Researcher: The target is the reactive intermediate/imine deaminase from Enterococcus villorum: MFNHKLYMKFIMYVGDFIFVLGQLPVDPTTGEICSDDINAQTSPIMINISQLLGELELTMDDAVKTTCFLTDMNNYESFNQVYALYFSDRFPEKSAFQVVALLKGELVEIEWIFAKK

The starting minibinder is: SEPLILLIFNVPLDSGGQIRVNVFIYPDRITIRATSAPELRDEAEEVVREILELLGLDPEEVDITYVN

Predicted structure:
């Protein structure tokens, strides 16, 4: 039985594409959801993926697809204002869906696909 | 060079400190790199054993490196 807290990142390499498991708005030091506010949840997701990209020698410009899950589509505009700040040159293709609930009770989760240059 | 799958485990310890375990899955082999402070080597070995058990991997068939 595994007896430690575990924070796992799953990265799959397929040809020139890199698939990253859905990113949750967690504080990486505690594993806890940061807030019940959409802006405060979106920022950690974008920060956490940016740090992972540094480890993978990728940048946001390598993103080709995001899939965004929100529990309330009325949050979309606020979510998007934060999300969009992390892209400078071009945006990945984005799908946004409203879902009934997310696993840890968060308001938002993002799945990512990157392409190597 | 690049793996098919990279698993990154971050394992904070109750005593303080953290063990990071990267599992690199290639078509024909699996390698593991465990990173921790040097004084946490025993803890790092324990965490790696637990991860191997979680993944169903034989420690004799995996190349394991411990890094400070």
């Amino acid at each position: 039985m595994f007896n430690h807290k575990l924070y796992m990142k799953f990265i799959m390499y397929v040809g020139d594409f890199i698939f990253v498991l859905g990113q949750l708005p967690v504080d990486p030091t505690t594993g806890e959801i940061c807030s019940d506010d959409i802006n405060a949840q979106t920022s950690p997701i974008m920060i956490n993926i940016s740090q992972l990209l540094g480890e993978l020698e990728l940048t946001m410009d390598d993103a080709v697809k995001t899939t965004c899950f929100l529990t309330d589509m009325n949050n979309y505009e606020s979510f998007n204002q934060v999300y969009a700040l992390y892209f400078s040159d071009r945006f990945p293709e984005k799908s946004a869906f409203q879902v009934v609930a997310l696993l840890k009770g968060e308001l938002v989760e993002i799945e990512w696909i990157f392409a190597k240059k | 060079s690049e793996p098919l799958i990279l698993l990154i485990f971050n394992v904070p310890l109750d005593s303080g400190g953290q063990i990071r375990v990267n599992v690199f899955i290639y078509p024909d082999r699996i390698t593991i790199r465990a990173t921790s402070a040097p004084e946490l080597r025993d803890e790092a070995e324990e965490v790696v054993r637990e991860i191997l058990e979680l993944l169903g991997l034989d420690p004799e068939e995996v190349d394991i490196t411990y890094v400070n």

Modeller: Every structure and outcome here comes from computational prediction, with nothing measured in a lab.

Researcher: Before I put P12F on the order sheet, is it predicted to hurt binding?

Modeller: No, it is predicted to help. Binder Pro12, in the first strand, rests against target Lys5 and Tyr7. Phenylalanine has the backbone NH that proline lacks, and it forms a backbone hydrogen bond with Lys5 while its ring lies against the target loop from Pro28 to Gly31. Binder Asp14 also pairs with the backbone of target Asn3, though binder Glu50 and Ile51 lose touch with target Phe2. Longer strand pairing and the new loop contact probably explain the gain. This mutant becomes the parent sequence.

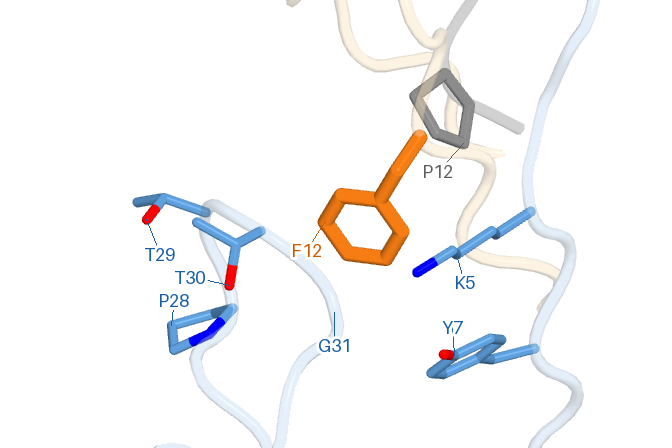
P12F beside target Lys5, Tyr7 and Pro28 to Gly31, with the old side chain gray, the new one orange and the target's residues blue. Each close-up shows one of several predicted models, with close polar atoms joined by dashes; the text follows the consensus of the predictions, so the two can differ.

Researcher: If we make I5Y+E43W, do we lose predicted affinity?

Modeller: Yes, predicted affinity falls. In the binder's first strand, Tyr5 keeps isoleucine's contact with target Phe10 and adds Met12. In the binder's helix, Trp43 touches target Phe2, as glutamate does. These contacts don't explain the drop, and the parent sequence stays.

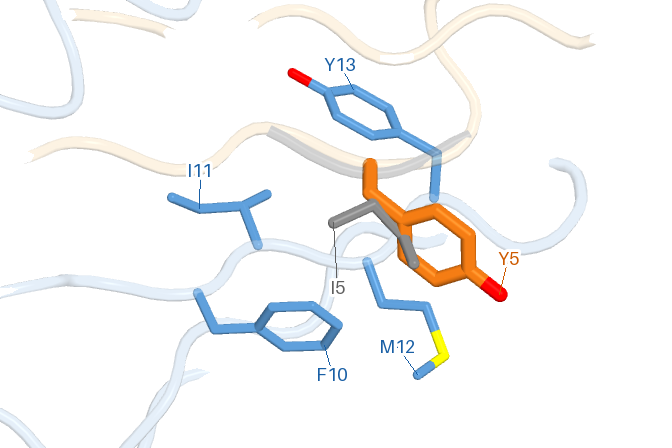
I5Y with target Phe10, Ile11, Met12 and Tyr13.

Researcher: Is F9L+N10Q likely to hurt the interaction?

Modeller: No, the predicted interaction stays about the same. Binder Leu9 covers target Leu6 and Met8 as phenylalanine does, and binder Gln10 keeps the backbone hydrogen bond to target Tyr7. Binder Ile51 slips off target Leu6, but the strand contacts survive these conservative replacements. Neither is carried forward.

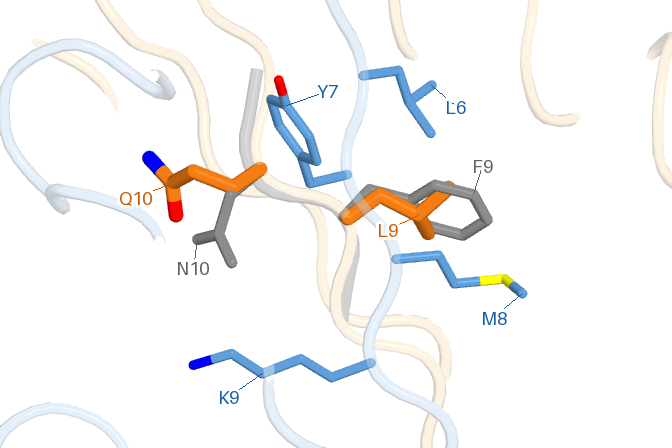
F9L+N10Q with target Leu6, Tyr7, Met8 and Lys9.

Researcher: Can I order N10D+I32M without expecting to lose binding?

Modeller: Yes, predicted binding improves. Binder Asp10 keeps asparagine's backbone bond to target Tyr7, and its negative charge adds a salt bridge to target Lys9. Position 32, in the binder's third strand, has no lasting target contact as isoleucine or methionine, and binder Ile51 leaves target Leu6. The salt bridge is the visible gain, but this mutant can't show which replacement matters. Both join the parent sequence.

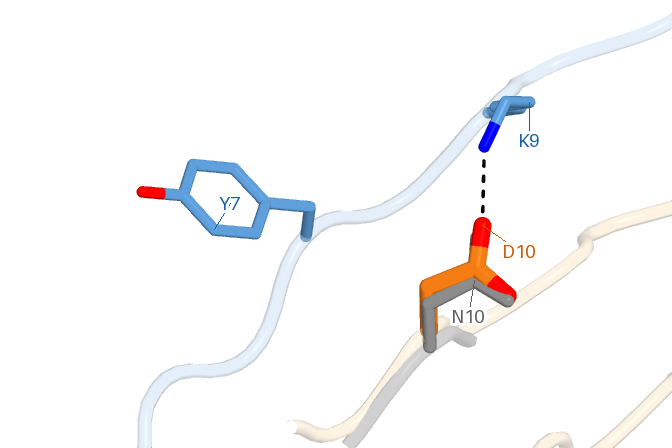
N10D with target Tyr7 and Lys9.

Researcher: Before S1D goes on the order sheet, does it hurt modelled binding?

Modeller: No, it is essentially neutral in the prediction. Neither serine nor aspartate at the binder's N-terminus holds on to the target, so the added charge presumably has no partner. We keep Ser1.

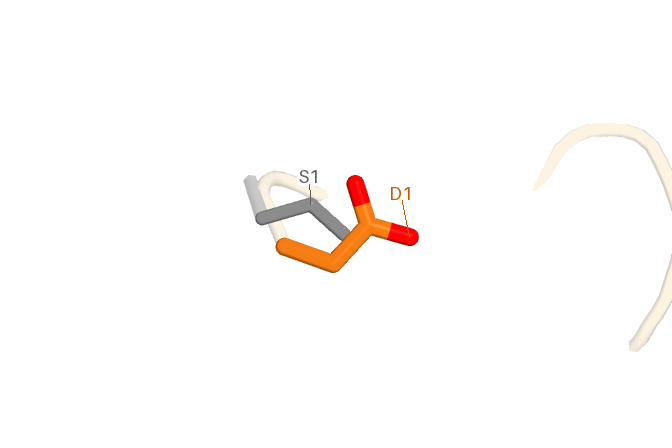
S1D, with no target residue close enough to be drawn.

Researcher: If we make L4Y+V47L, is affinity expected to fall?

Modeller: Yes, computed affinity falls. Binder Tyr4 keeps leucine's backbone bond to target Tyr13 and now leans on that residue, as does binder Leu6. However, binder Glu2 and Pro3 come away from Tyr13, and Glu2 loses its salt bridge to target Lys116. In the binder's helix, Leu47 gives up valine's contact with target Phe2 and only grazes target His4 and Leu6. Either disturbance could be responsible, and we discard both replacements.

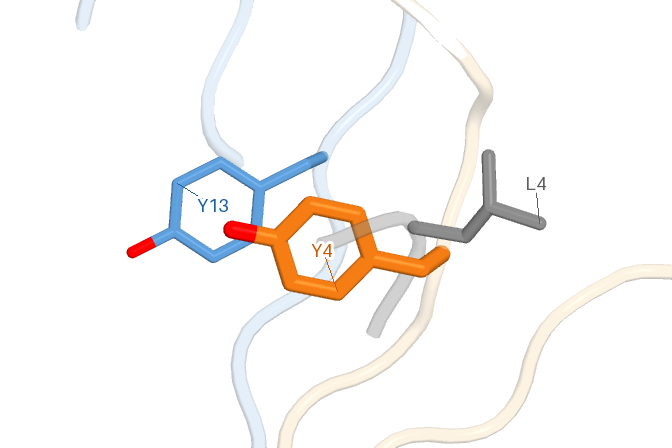
L4Y with target Tyr13.

Researcher: Is P3V+F9M likely to weaken the interaction?

Modeller: Yes, it is predicted to. Val3, in the binder's opening loop, touches target Tyr13 as proline does, but binder Glu2 loses its contact there. Binder Met9 keeps target Met8 and misses Leu6, which both phenylalanine and leucine reach. A looser loop or thinner hydrophobic cover could account for the loss. The parent sequence is unchanged.

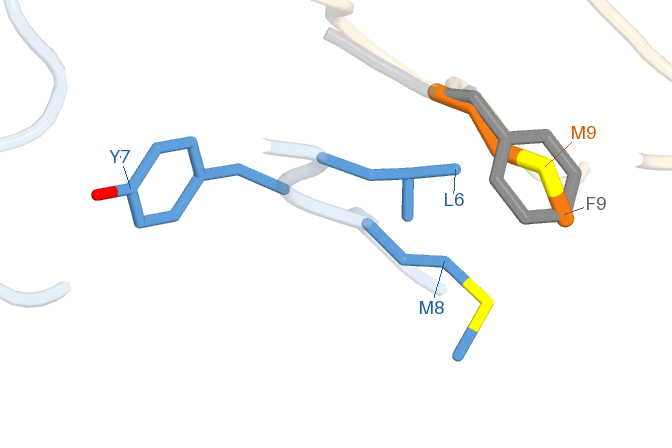
F9M with target Leu6, Tyr7 and Met8.

Researcher: Can I order L6F+I51Y without worrying about predicted binding?

Modeller: No, predicted binding drops sharply. Binder Phe6 keeps leucine's backbone bond and packing with target Ile11 and extends to Leu56 in a target helix. Where binder Ile51 only brushes target Leu6, Tyr51 presses against it and hydrogen bonds to target His4. Binder Ile8 gains contact with target Lys9, but binder Glu50 loses its bond to His4 and binder Val11 leaves target Leu6. The larger rings may crowd the interface despite their new contacts. Neither is kept.

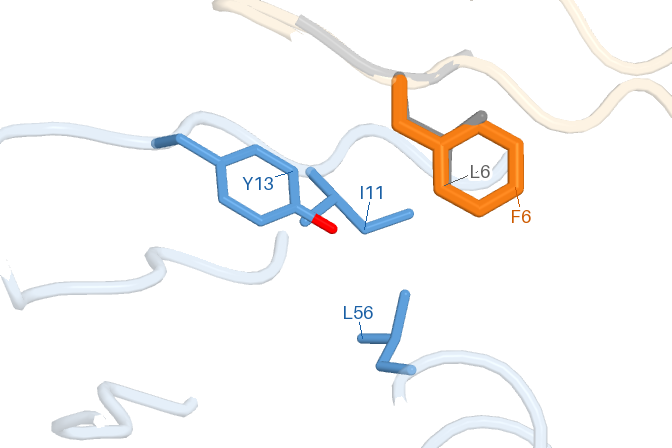
L6F with target Ile11, Tyr13 and Leu56.

Researcher: Before I add L6Y+F12L to the order, does it hurt predicted binding?

Modeller: Yes, binding is predicted to suffer. Binder Tyr6 holds target Ile11 and reaches Leu56, much as Phe6 does. Binder Leu12 keeps the backbone bond to target Lys5, but where phenylalanine in the parent sequence touches target Tyr7, Pro28, Thr30 and Gly31, leucine meets only Thr30. That shrunken contact is a plausible cause, though the ring at position 6 may contribute. We retain the parent sequence.

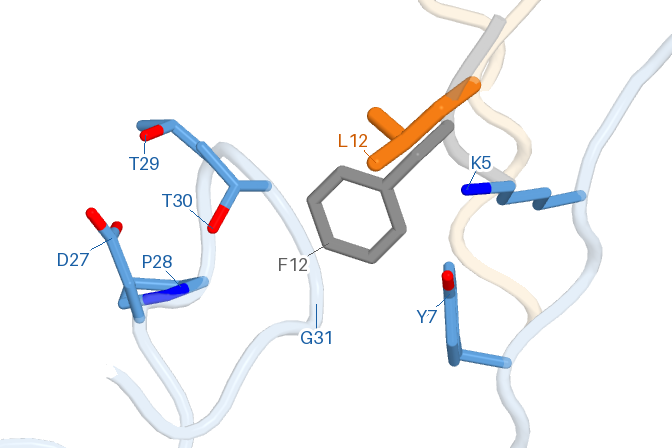
F12L with target Lys5, Tyr7 and Asp27 to Gly31.

Researcher: If we make D10A, do we lose modelled affinity?

Modeller: No, predicted affinity is about the same. Binder Ala10 keeps the backbone bond to target Tyr7 and loses the salt bridge to target Lys9. Binder Arg20 also no longer sits near the like charge of Lys9, which might compensate. The salt bridge therefore looks dispensable, and we shouldn't credit it with the gain from N10D+I32M. Asp10 stays.

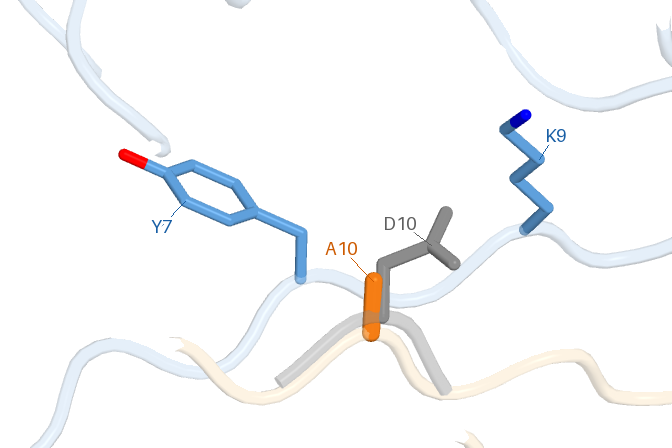
D10A with target Tyr7 and Lys9.

Researcher: Is I8L+F12E likely to hurt the interaction with the target?

Modeller: Yes, the prediction is far worse. Binder Leu8 matches isoleucine, bonding to the backbone of target Lys9 and touching Ile11. Binder Glu12 still pairs with target Lys5 but loses all the ring's packing on Tyr7 and the Pro28 loop. A charged side chain probably suits that surface poorly, although I8L isn't tested alone. Both are dropped.

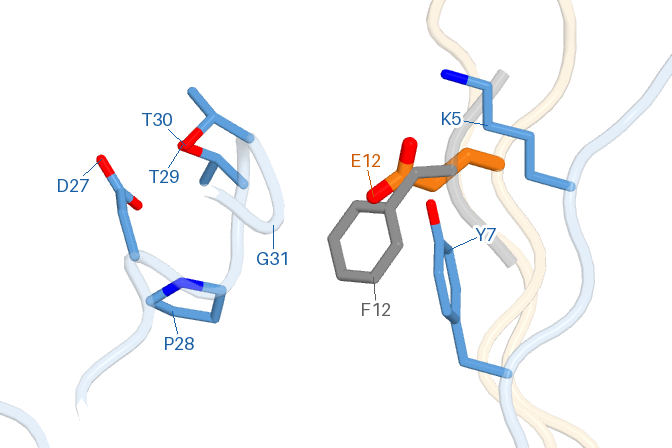
F12E with target Lys5, Tyr7 and Asp27 to Gly31.

Researcher: Can I order L7Q+E43L without expecting weaker binding?

Modeller: Yes, binding is predicted to hold steady. Binder Gln7 keeps leucine's contact with target Phe10 and adds Met8, while binder Leu43 takes glutamate's place against target Phe2. Both positions seem to accept polar or nonpolar chains of moderate size. With no gain, the parent sequence stands.

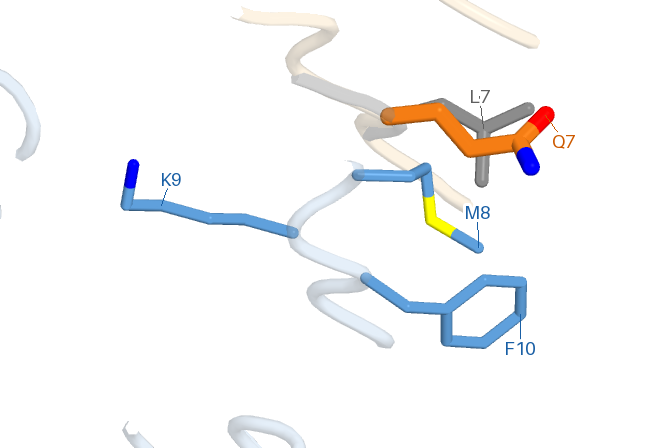
L7Q with target Met8, Lys9 and Phe10.

Researcher: Before I put L7W+E50T on the sheet, is it expected to hurt binding?

Modeller: Yes, modelled binding suffers. Binder Trp7 touches target Met8 as well as Phe10. In the binder's helix, the shorter Thr50 trades glutamate's hydrogen bond to target His4 for contact with target Phe2. Binder Leu13 and Asp14 also shift from target Phe2 and Asn3 to His4. This rearrangement around the target's N-terminus may be the cost, but tryptophan's bulk could matter too. Neither replacement goes forward.

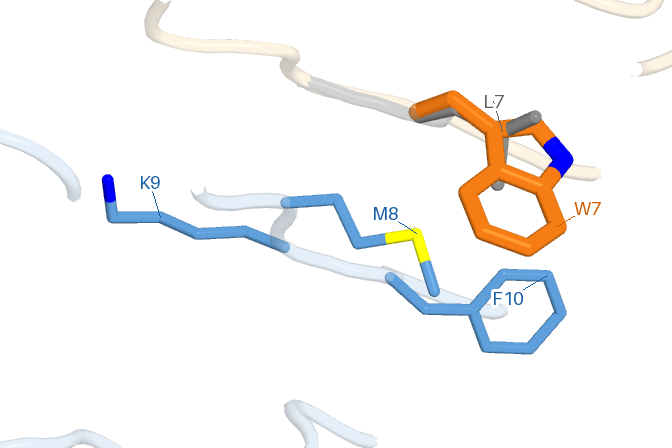
L7W with target Met8, Lys9 and Phe10.

Researcher: If we make E2F, does computed affinity fall?

Modeller: Yes, predicted affinity falls. Binder Glu2 lies against target Tyr13 and Lys116 and forms a salt bridge with the lysine. Phenylalanine touches the same residues but carries no charge. As this is a lone replacement, the lost salt bridge is the likeliest cause. Glu2 stays.

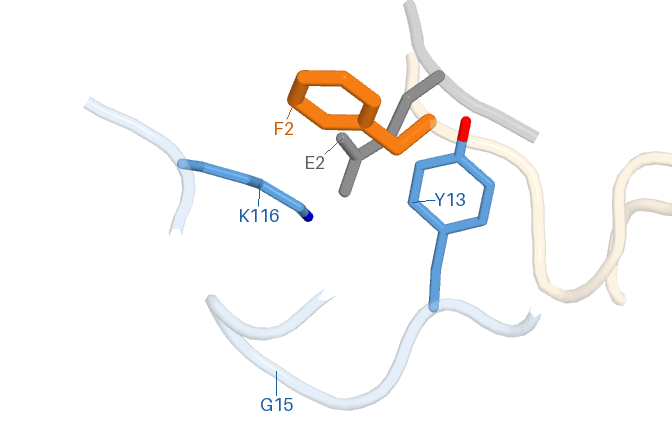
E2F with target Tyr13, Gly15 and Lys116.

Researcher: Is F12K+R20S likely to harm the interaction?

Modeller: Yes, a large loss is predicted. Binder Lys12, like Glu12, keeps the backbone bond to target Lys5 but none of the ring's packing. In the binder's second strand, Ser20 loses arginine's salt bridge to target Glu55, along with its unfavorable closeness to target Lys9. Both replacements may contribute, but mutants with either charge at position 12 fare poorly. We keep the parent sequence.

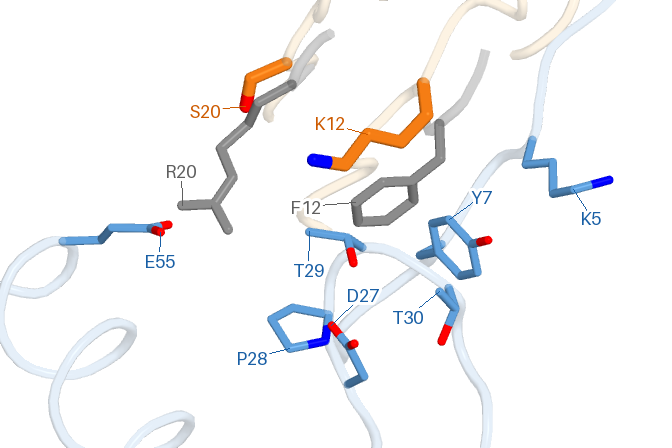
F12K+R20S with target Lys5, Tyr7, Asp27 to Thr30 and Glu55.

Researcher: Can I order Q18K+N22D without worrying about modelled binding?

Modeller: Yes, binding is predicted to improve. Both sit in the binder's second strand. Gln18 only skims target Pro28 and Thr29, whereas the longer Lys18 hydrogen bonds to the backbone of Pro28. Binder position 22 has no stable target contact before or after, but binder Arg20 is no longer close to target Lys9. The new bond and eased repulsion may both help, so the credit belongs to the pair. This mutant is the new parent sequence.

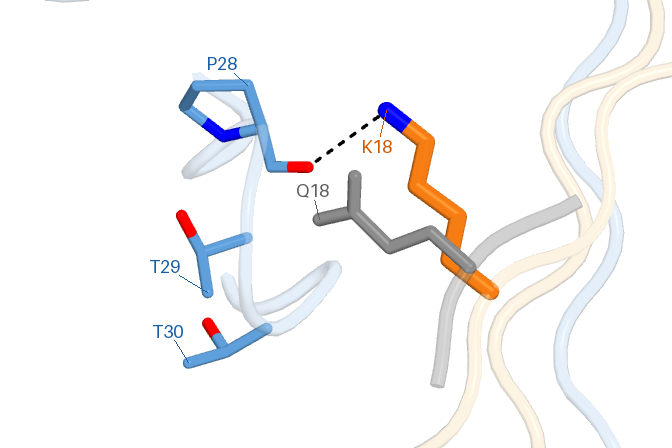
Q18K with target Pro28, Thr29 and Thr30.

Researcher: Before I order E46R, does it hurt predicted binding?

Modeller: No, the prediction is essentially neutral. In the binder's helix, Arg46 loses glutamate's hydrogen bond to the backbone of target Met1 but still touches Phe2, and binder Ile5 picks up target Met12. Either charge seems acceptable here. Glu46 stays.

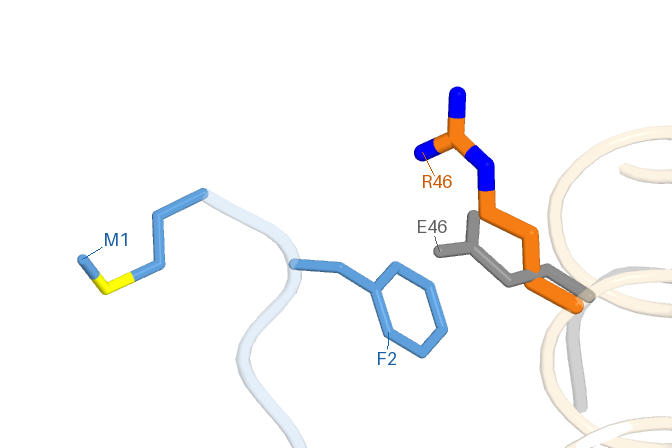
E46R with target Met1 and Phe2.

Researcher: Which design is best overall?

Modeller: The one carrying N10D+P12F+Q18K+N22D+I32M, which is predicted to bind far better than the start, with a confidently modelled interface. Its sequence is: SEPLILLIFDVFLDSGGKIRVDVFIYPDRITMRATSAPELRDEAEEVVREILELLGLDPEEVDITYVN

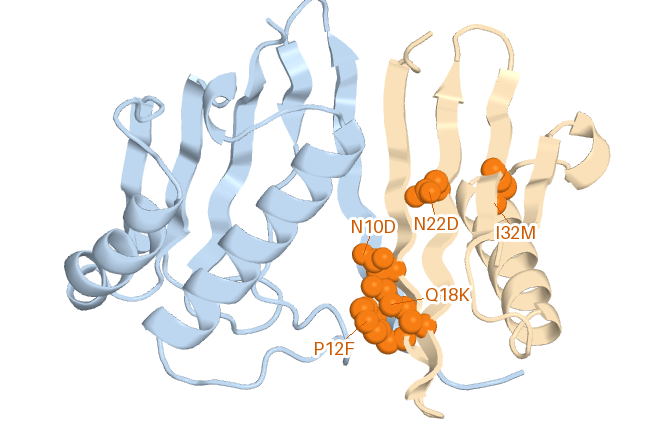
The final complex, with the target pale blue, the binder pale orange and the side chains that differ from the start as orange spheres.

Researcher: What does this target want from a binder?

Modeller: The predictions favor a binder strand paired along target Asn3 to Tyr13, through the backbones of binder positions 4, 6, 8, 10, 12 and 14. The best-supported side chains are phenylalanine at binder position 12, against the target's Pro28 loop, and glutamate at position 2, beside target Lys116.

Evidence from paired replacements is less certain. It favors aliphatic binder residues at positions 4 to 6 and 8, and phenylalanine or leucine at 9, over target Leu6 and Met8. It also supports binder Lys18 reaching the target loop, together with Asp22, and keeping binder Arg20 for target Glu55 and binder Glu50 for target His4. Binder positions 1, 10 and 46 look tolerant, as do 7 and 43 for mid-sized side chains.

The predictions argue against a charge at binder position 12, losing the acid at position 2, and bulky aromatics at 4 to 7, 43 or 51, where every mutant carrying one fares worse, even when it adds contacts.